# Editing a nanobody against 5-hydroxyisourate hydrolase

Target, 5-hydroxyisourate hydrolase: MSHVTTHVLDSVHGRPAAGLSVRLLHGDVEVATGVTDADGRVSSLGPDQLHEGTYQLVFATGAWFADRGIATFYPEVRIAFGVDGDPHYHVPLLLSPFGYSTYRGS

Starting nanobody, numbered sequentially: QWQLVESGGGLVQAGGSLRLSCTASGFTDGILERAWYRQTAGNEREWVAFINNDGIIEYAKSVKGRFTISRDNAKNTVYLQMNSLKPEDTAVYYCATVVIDEDGEPMDFYWGQGTPVTVSS

Backbone model:
């Protein structure tokens, strides 16, 4: 299981957000990429253990909504988080065209 | 055991108003969002409005300016005030609640049973 995981729900359709491109960055360096599956999850998003530091998840929300004919305020969503010795980091996203929510998951 | 109980649907003339209610109980996980959706026969469920924990509100373009979502946290109830109703607003309206993932349970949508609204011309 990758050290970082995510789960994305699509508020427009009331279901998991499938086919959403996600990038994991360490600083400005891309560490991993993935695409959400039918359950809104990415099966592998980088290594099982990351070096300590500041990371970002970058969700390609603009393209995702555009493919579905939906206008959005968010060309992308970026969520910064720190990796500092915990065994796992779960960063979920509840996504709407003009709002989103995230929290540290389990 | 969680429940979402909707009420307030019915038959109304075009230009009229209805107020839908949805009362939540038995949710042990944190709630991220309360929302209204609607569905007509043979079509996908359509988002109508949401209100999140921070009080951020969004509306579907088709209802903005006519519908108002609100909540009463003391009653665990969200409302949808529907004004200037049109025949195309005819649908079954569903209340939804999104909860955070805790204790190995994934983040997910929880649905009410639906309350029918018919707007006659």
């Amino acid at each position: 299981m990758s050290h970082v995981t995510t789960h994305v729900l699509d508020s427009v359709h009331g279901r998991p957000a499938a086919g959403l491109s996600v990038r994991l960055l360490h600083g400005d360096v891309e560490v991993a990429t993935g695409v959400t599956d039918a359950d809104g999850r990415v099966s592998s998003l980088g290594p099982d253990q990351l070096h300590e530091g500041t990371y970002q998840l970058v969700f390609a929300t603009g393209a995702w909504f555009a493919d579905r004919g939906i206008a959005t305020f968010y060309p992308e969503v970026r969520i910064a988080f720190g990796v500092d010795g915990d065994p796992h980091y779960h960063v979920p996203l509840l996504l709407s065209p003009f709002g989103y929510s995230t929290y540290r998951g389990s | 055991q969680w429940q979402l109980v909707e009420s307030g649907g019915g038959l109304v003339q075009a230009g009229g108003s209805l107020r839908l209610s949805c009362t939540a109980s038995g949710f042990t996980d944190g709630i991220l969002e309360r929302a209204w959706y609607r569905q007509t026969a043979g079509n996908e469920r359509e988002w109508v409005a949401f209100i999140n924990n921070d009080g951020i509100i969004e509306y579907a373009k088709s209802v903005k300016g006519r519908f108002t979502i609100s909540r009463d946290n003391a009653k665990n109830t969200v409302y949808l005030q529907m004004n200037s109703l049109k025949p195309e607003d005819t649908a079954v309206y569903y209340c939804a609640t999104v909860v955070i993932d805790e204790d190995g349970e994934p983040m997910d949508f929880y649905w009410g049973q639906g309350t029918p609204v018919t707007v006659s011309s």

Every structure and binding effect described here is a computational prediction, not a measurement.

## Round 1: E33V/D101N

E33V/D101N is predicted to yield a looser binder, so the starting design remains the reference, meaning the best design so far. Binder Val33 still touches target Leu94 but cannot reproduce Glu33's hydrogen bond to target Ser11. In CDR3, Asp101 hydrogen-bonds to target His90 and Tyr103, whereas neutral Asn101 finds no lasting partner. Either loss could be responsible.

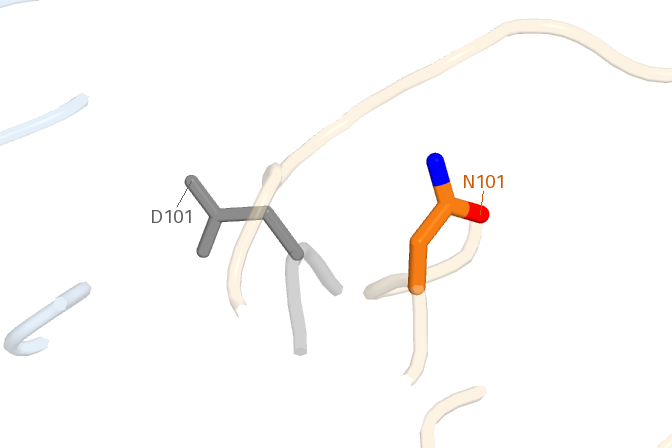
D101N, with the old side chain gray and the new one orange; target residues, blue when shown, are too distant to appear. Throughout, dashed lines are the polar contacts of just the one model drawn; the text counts only contacts that most of the models share.

## Round 2: E33V/E58I

If the binder takes on E33V/E58I, its predicted engagement is impaired. The bond to target Ser11 disappears again, and Ile58 in CDR2 only grazes target Phe98, which Glu58 rests against. E33V is a suspect in both rounds, though neither isolates it.

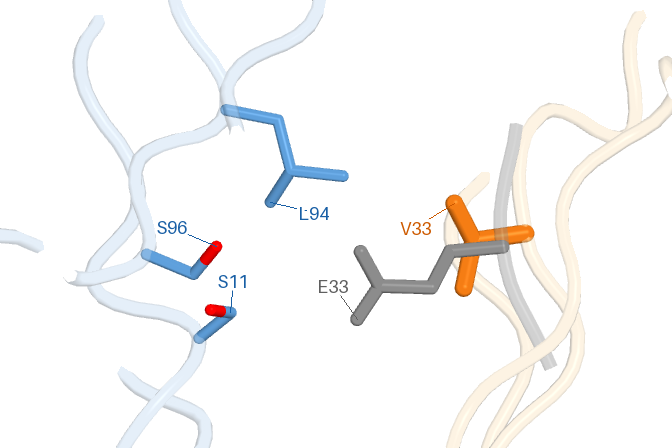
E33V beside target Ser11, Leu94 and Ser96.

## Round 3: D103S/G104R/E105R/P106N

Think of D103S/G104R/E105R/P106N as a predicted upgrade, and the new reference. This CDR3 stretch goes from hardly any contact to engaging the target's C-terminal tail. Binder Arg104 lies against target Tyr103 and Gly105 and bonds to the backbone of target Arg104. Binder Arg105 reaches target Met1, His88, His90 and Ser106, while its backbone bonds to target Arg41 and His90.

Binder Asn106 also bonds to target Arg41, and binder Met107 gains a backbone bond to target His7, although binder Asp101 loses some contact with target Tyr103. Replacing a glycine and a proline may reshape the loop, but the four edits share the credit.

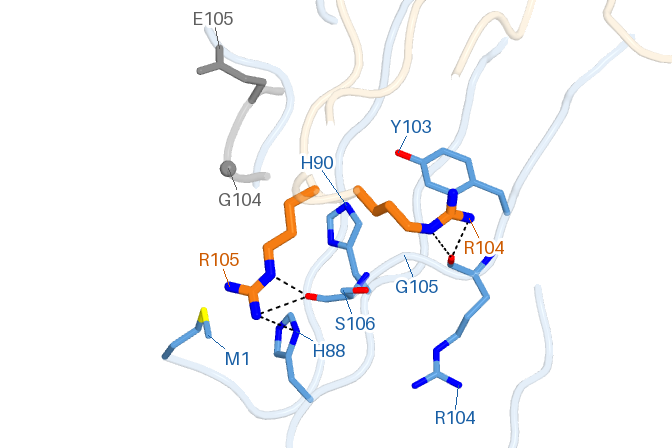
E105R and G104R with target Met1, His88, His90 and Tyr103 through Ser106.

## Round 4: E33L/D54G/I57T/R104G

The E33L/D54G/I57T/R104G change leaves computed affinity about the same and is not carried forward. Binder Leu33 keeps the contact with target Leu94, and binder positions 54 and 57 have no stable partner before or after. Gly104 gives up the arginine's contacts, but the binder's backbone now bonds to target Tyr103 and Ser106, which may compensate.

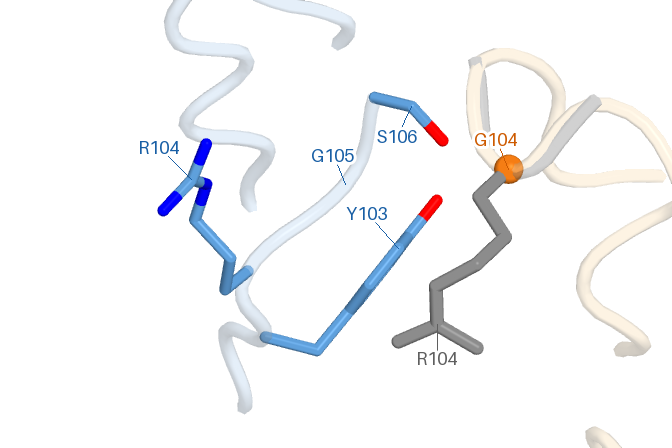
R104G beside target Tyr103 through Ser106.

## Round 5: L32F/R105E

Predicted affinity for L32F/R105E is essentially unaltered, so the reference stands. Binder Phe32 keeps leucine's contacts with target Leu94 and Tyr103 and adds Ser101. Despite its reversed charge, binder Glu105 retains hydrogen bonds to target Arg41, His88 and His90, suggesting that positive charge is dispensable here.

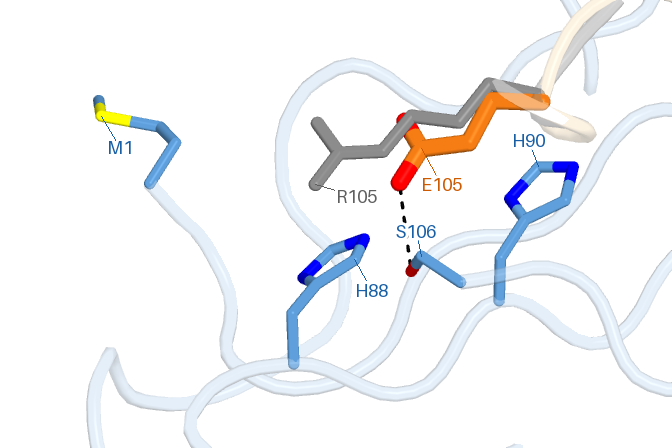
R105E with target Met1, His88, His90 and Ser106.

## Round 6: R105H/M107I

The modelled binding outlook for R105H/M107I is strongly negative. Binder His105 keeps its backbone bonds but loses the hydrogen bonds to target His88 and Ser106. Binder Ile107 stays on target Leu9, trading methionine's packing against target His7 and Tyr103 for Pro92. A short, branched side chain may fit this site less well than a long, flexible one.

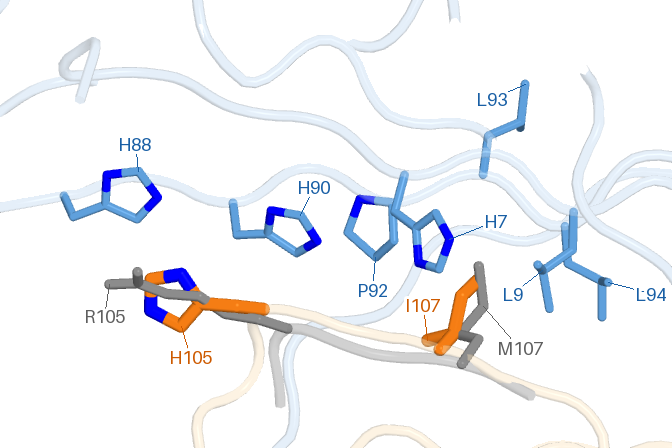
R105H/M107I with target His7, Leu9, His88, His90 and Pro92 through Leu94.

## Round 7: F50Q/R104F

Applied to the reference, F50Q/R104F yields a looser binder in the prediction. Gln50 in CDR2 gains a hydrogen bond to target Ser96. Binder Phe104, however, has no side-chain donor for the tail's backbone and touches only target Gly105. Binder Leu32 also leaves target Leu94, and the losses apparently outweigh the new bond.

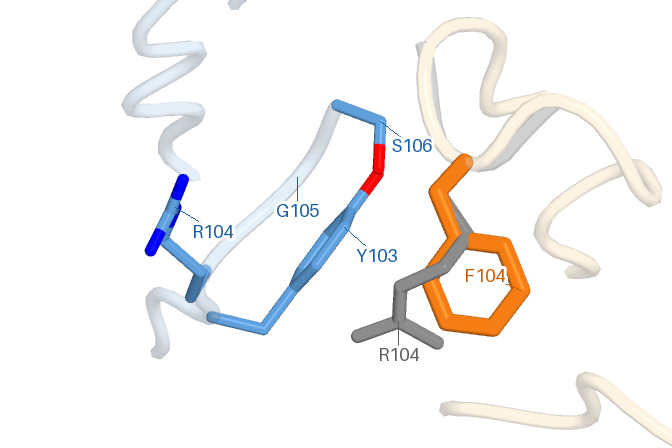
R104F beside target Tyr103 through Ser106.

## Round 8: F50L/I100V

With F50L/I100V, engagement is expected to be enhanced, and both edits join the reference. Binder Leu50 merely brushes target Ser11 and Ser96, while Val100 keeps isoleucine's contact with target Tyr103. The gains appear elsewhere: binder Glu58 bonds to the backbone of target Gly99, and binder Phe109 meets target Ser11. Smaller hydrophobic side chains may let the surfaces settle together.

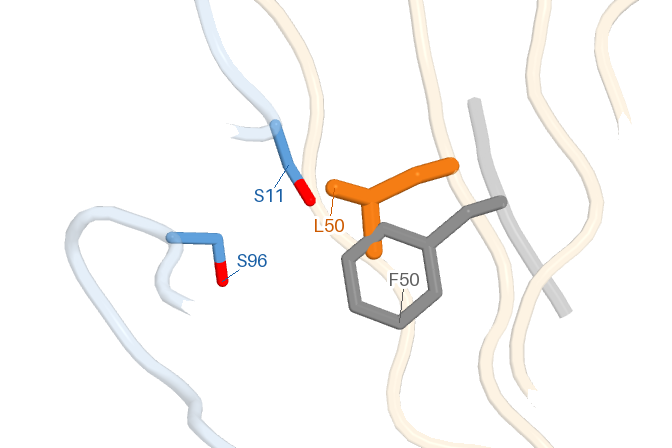
F50L beside target Ser11 and Ser96.

## Round 9: S103F/F109H

Consider S103F/F109H a downgrade to predicted binding. Binder His109, smaller and more polar than phenylalanine, keeps target Leu9, Gly14 and Arg15 but loses Ser11. Binder Phe103 gains a backbone bond to target Ser106, yet nearby Arg105 loses its bonds to target Arg41 and His88, hinting at a shifted loop.

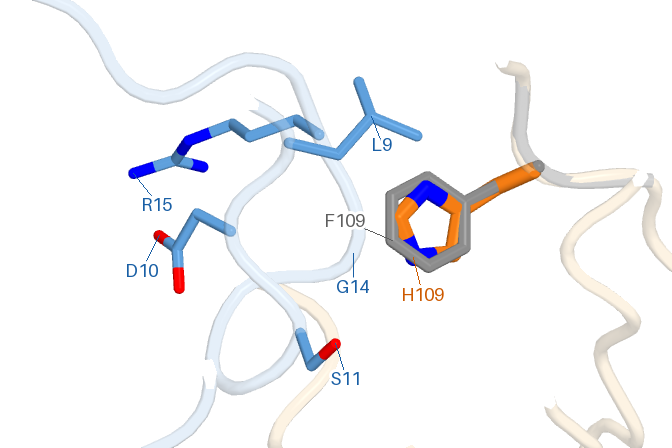
F109H with target Leu9, Asp10, Ser11, Gly14 and Arg15.

## Round 10: L50Y/E58S/R104Y/N106F

The L50Y/E58S/R104Y/N106F change sharply decreases computed affinity. In the reference, Glu58 bonds to target Ser96 and the backbone of Phe98 and Gly99; the shorter Ser58 holds none of them. Binder Tyr104 and Phe106 make packing contacts but forfeit hydrogen bonds to the target's tail and Arg41, respectively, while Tyr50 only skims the surface. Aromatic bulk seems a poor substitute for these polar links.

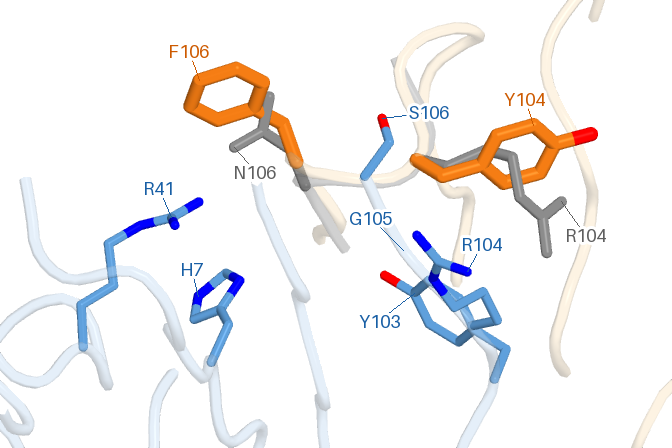
R104Y and N106F with target His7, Arg41 and Tyr103 through Ser106.

## Round 11: L32I/E58M/R104N/F109Y

For L32I/E58M/R104N/F109Y, predicted affinity is compromised. Binder Ile32 preserves leucine's contacts, but nonpolar Met58 exchanges glutamate's hydrogen bonds for packing against target Gly99. Binder Asn104 drops the bonds to target Arg104 and Ser106, gaining one to Tyr103. Binder Tyr109 and Glu33 both lose target Ser11, so several causes are plausible.

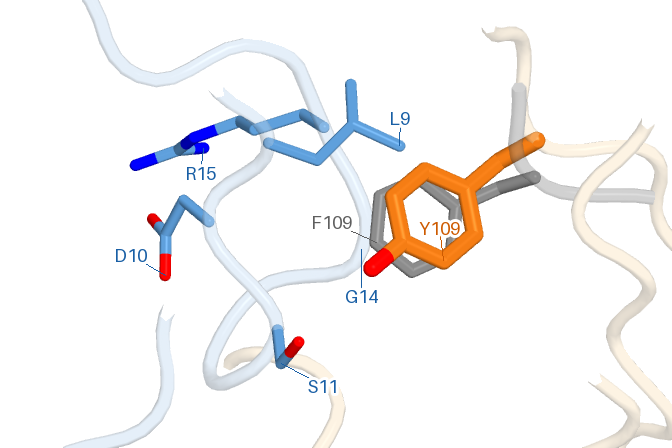
F109Y with target Leu9, Asp10, Ser11, Gly14 and Arg15.

## Round 12: V98M/R104L

V98M/R104L has a very negative predicted outlook. Binder Leu104, like Asn104, bonds to target Tyr103 through its backbone but loses arginine's bonds to the tail. Binder Met98 touches target Leu94 as valine does, while binder Leu32 loses that contact, possibly crowded out by the longer side chain.

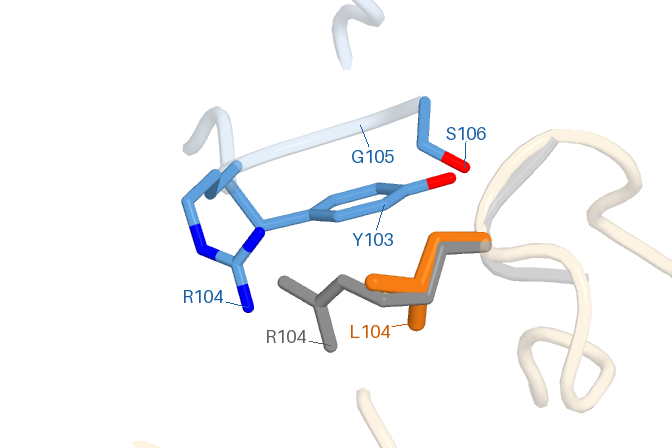
R104L beside target Tyr103 through Ser106.

## Round 13: N106L/M107W

N106L/M107W is expected to yield a much looser binder. The side chain of binder Leu106 cannot hydrogen-bond to target Arg41. Bulky Trp107 spreads onto target Pro92, Leu93 and Leu94 but abandons His7, and binder Arg104 loses its bonds to the tail. The broader packing may come at the price of a displaced loop.

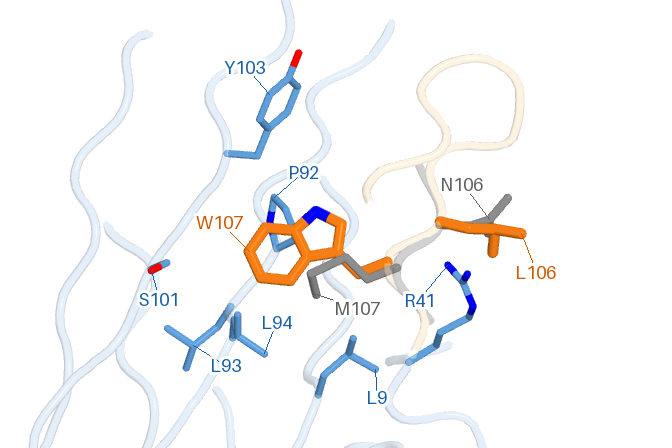
N106L/M107W with target Leu9, Arg41, Pro92 through Leu94, Ser101 and Tyr103.

## Round 14: V98E/S103F/R104K/R105V

If the binder takes on V98E/S103F/R104K/R105V, modelled engagement is severely impaired. The complex cannot be placed reliably, so new contacts offer no explanation. Putting a charge beside hydrophobic target Leu94 and removing both binder arginines from the target's tail are possible causes.

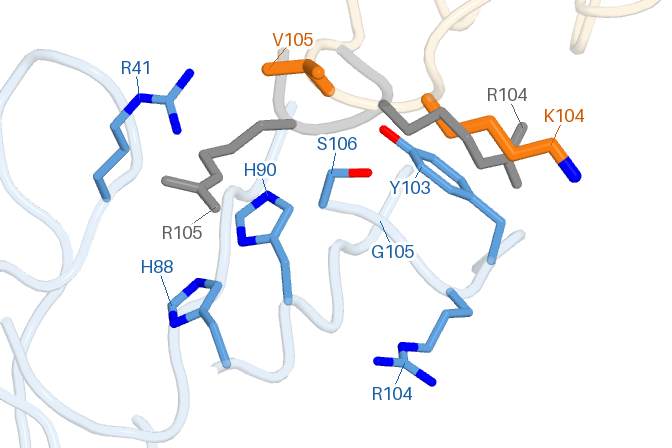
R105V and R104K with target Arg41, His88, His90 and Tyr103 through Ser106.

## Round 15: R105T/N106A

Think of R105T/N106A as a predicted downgrade. Binder Thr105 keeps the backbone bond to target Arg41 but loses Met1, His88 and His90. Binder Ala106 lacks the amide that bonds to target Arg41. Both side chains may be too short for their partners.

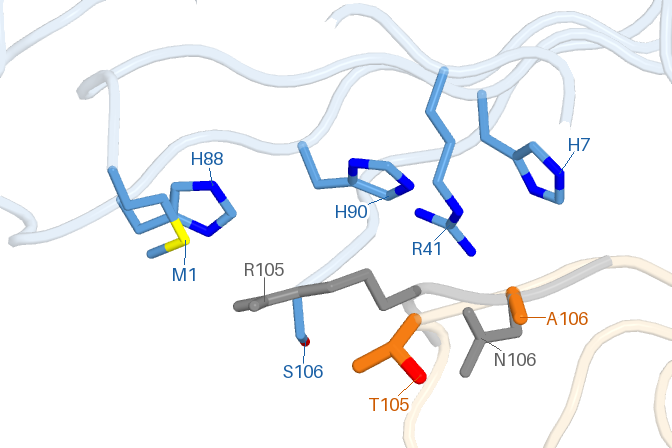
R105T/N106A with target Met1, His7, Arg41, His88, His90 and Ser106.

## Round 16: L50T/E58N

Within CDR2, the L50T/E58N change decreases predicted affinity. Neither new residue holds a stable contact, and binder Glu33 loses its bond to target Ser11. Although polar, asparagine is shorter than glutamate and uncharged, which may explain why the bonds to target Ser96, Phe98 and Gly99 vanish.

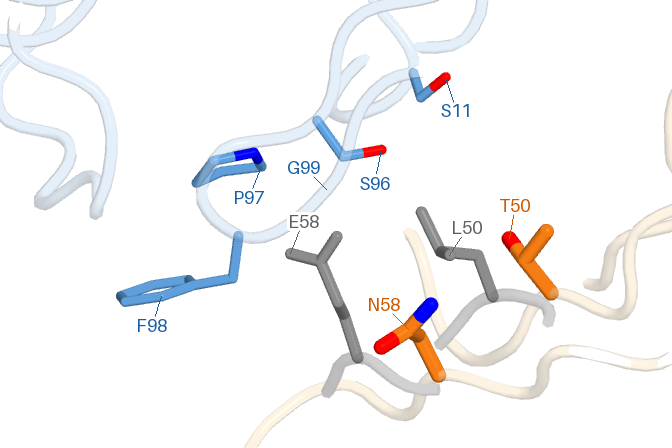
L50T/E58N with target Ser11 and Ser96 through Gly99.

## Round 17: R104G/M107R

Computed affinity for R104G/M107R is badly compromised. Binder Arg107 bonds to the backbone of target Tyr103 but loses His7 and brings a charge near nonpolar target Leu9 and Pro92. Binder Gly104 releases the tail, and neighboring Arg105 loses bonds too. Because R104G is tolerated in round 4, albeit in different company, M107R is the likelier culprit.

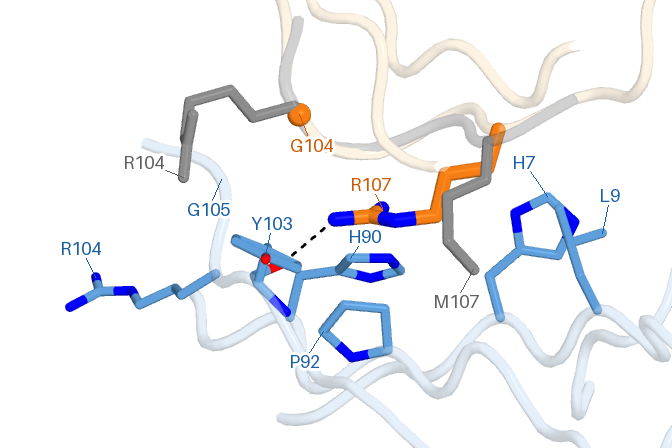
R104G/M107R with target His7, Leu9, His90, Pro92 and Tyr103 through Gly105.

## Round 18: D54G/I57T

The predicted outlook for D54G/I57T is positive, and the pair enters the reference. Neither CDR2 position has a lasting target contact before or after, and binder Glu58 loses its bond to target Gly99, so the contacts do not explain the gain. An effect on the loop's shape is only a guess.

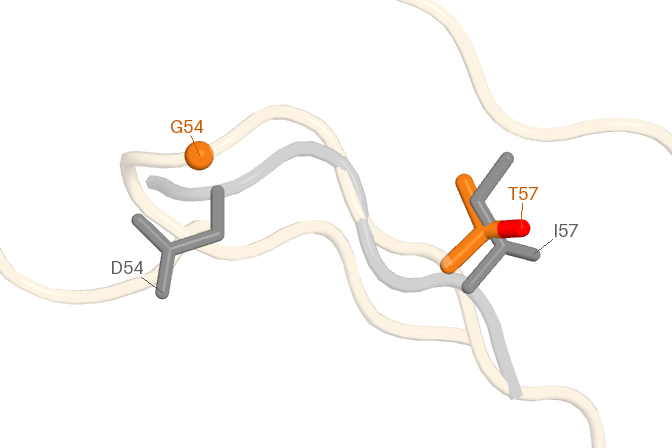
D54G/I57T, with no target residue near enough to draw.

## What the target wants from a binder

The best design combines rounds 3, 8 and 18 as F50L/D54G/I57T/I100V/D103S/G104R/E105R/P106N. It is predicted to bind far better than the start, with a confidently modelled interface.

Final sequence: QWQLVESGGGLVQAGGSLRLSCTASGFTDGILERAWYRQTAGNEREWVALINNGGITEYAKSVKGRFTISRDNAKNTVYLQMNSLKPEDTAVYYCATVVVDESRRNMDFYWGQGTPVTVSS

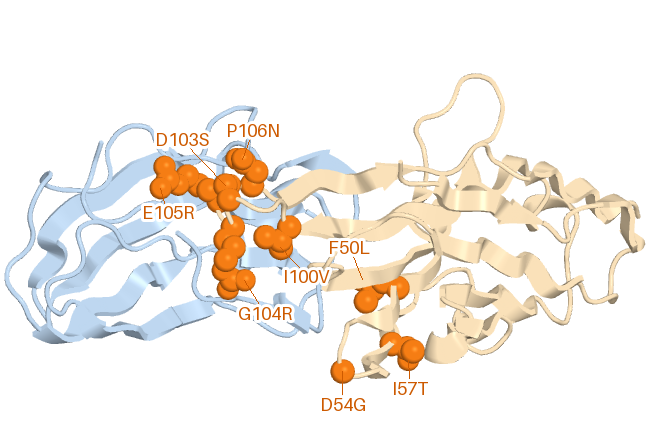
The final complex, with the target pale blue, the binder pale orange and side chains that differ from the start as orange spheres.

The predictions favor a hydrophobic center of moderate bulk: binder Leu32, Val98, Val100, Met107 and Phe109 covering target Leu9, Leu94 and Tyr103. Methionine looks especially suitable at 107, since the variants with isoleucine, tryptophan or arginine all fare far worse, though each carries a second edit.

Around that center, they favor hydrogen bonding: binder Glu33 to target Ser11, Glu58 to target Ser96 and Phe98, and Asn106 to target Arg41. Binder position 105 seems to suit a long polar side chain of either charge. At binder position 104, arginine holds the target's tail, though glycine passes in one combination. Framework Tyr37, Glu44, Trp47 and Trp111 contact the target's Ser11 to Arg15 stretch, but their alternatives are untested.

The predictions argue against combinations that shorten Glu58, trade polar links for hydrophobic bulk, or put large or charged side chains at binder positions 98 and 107.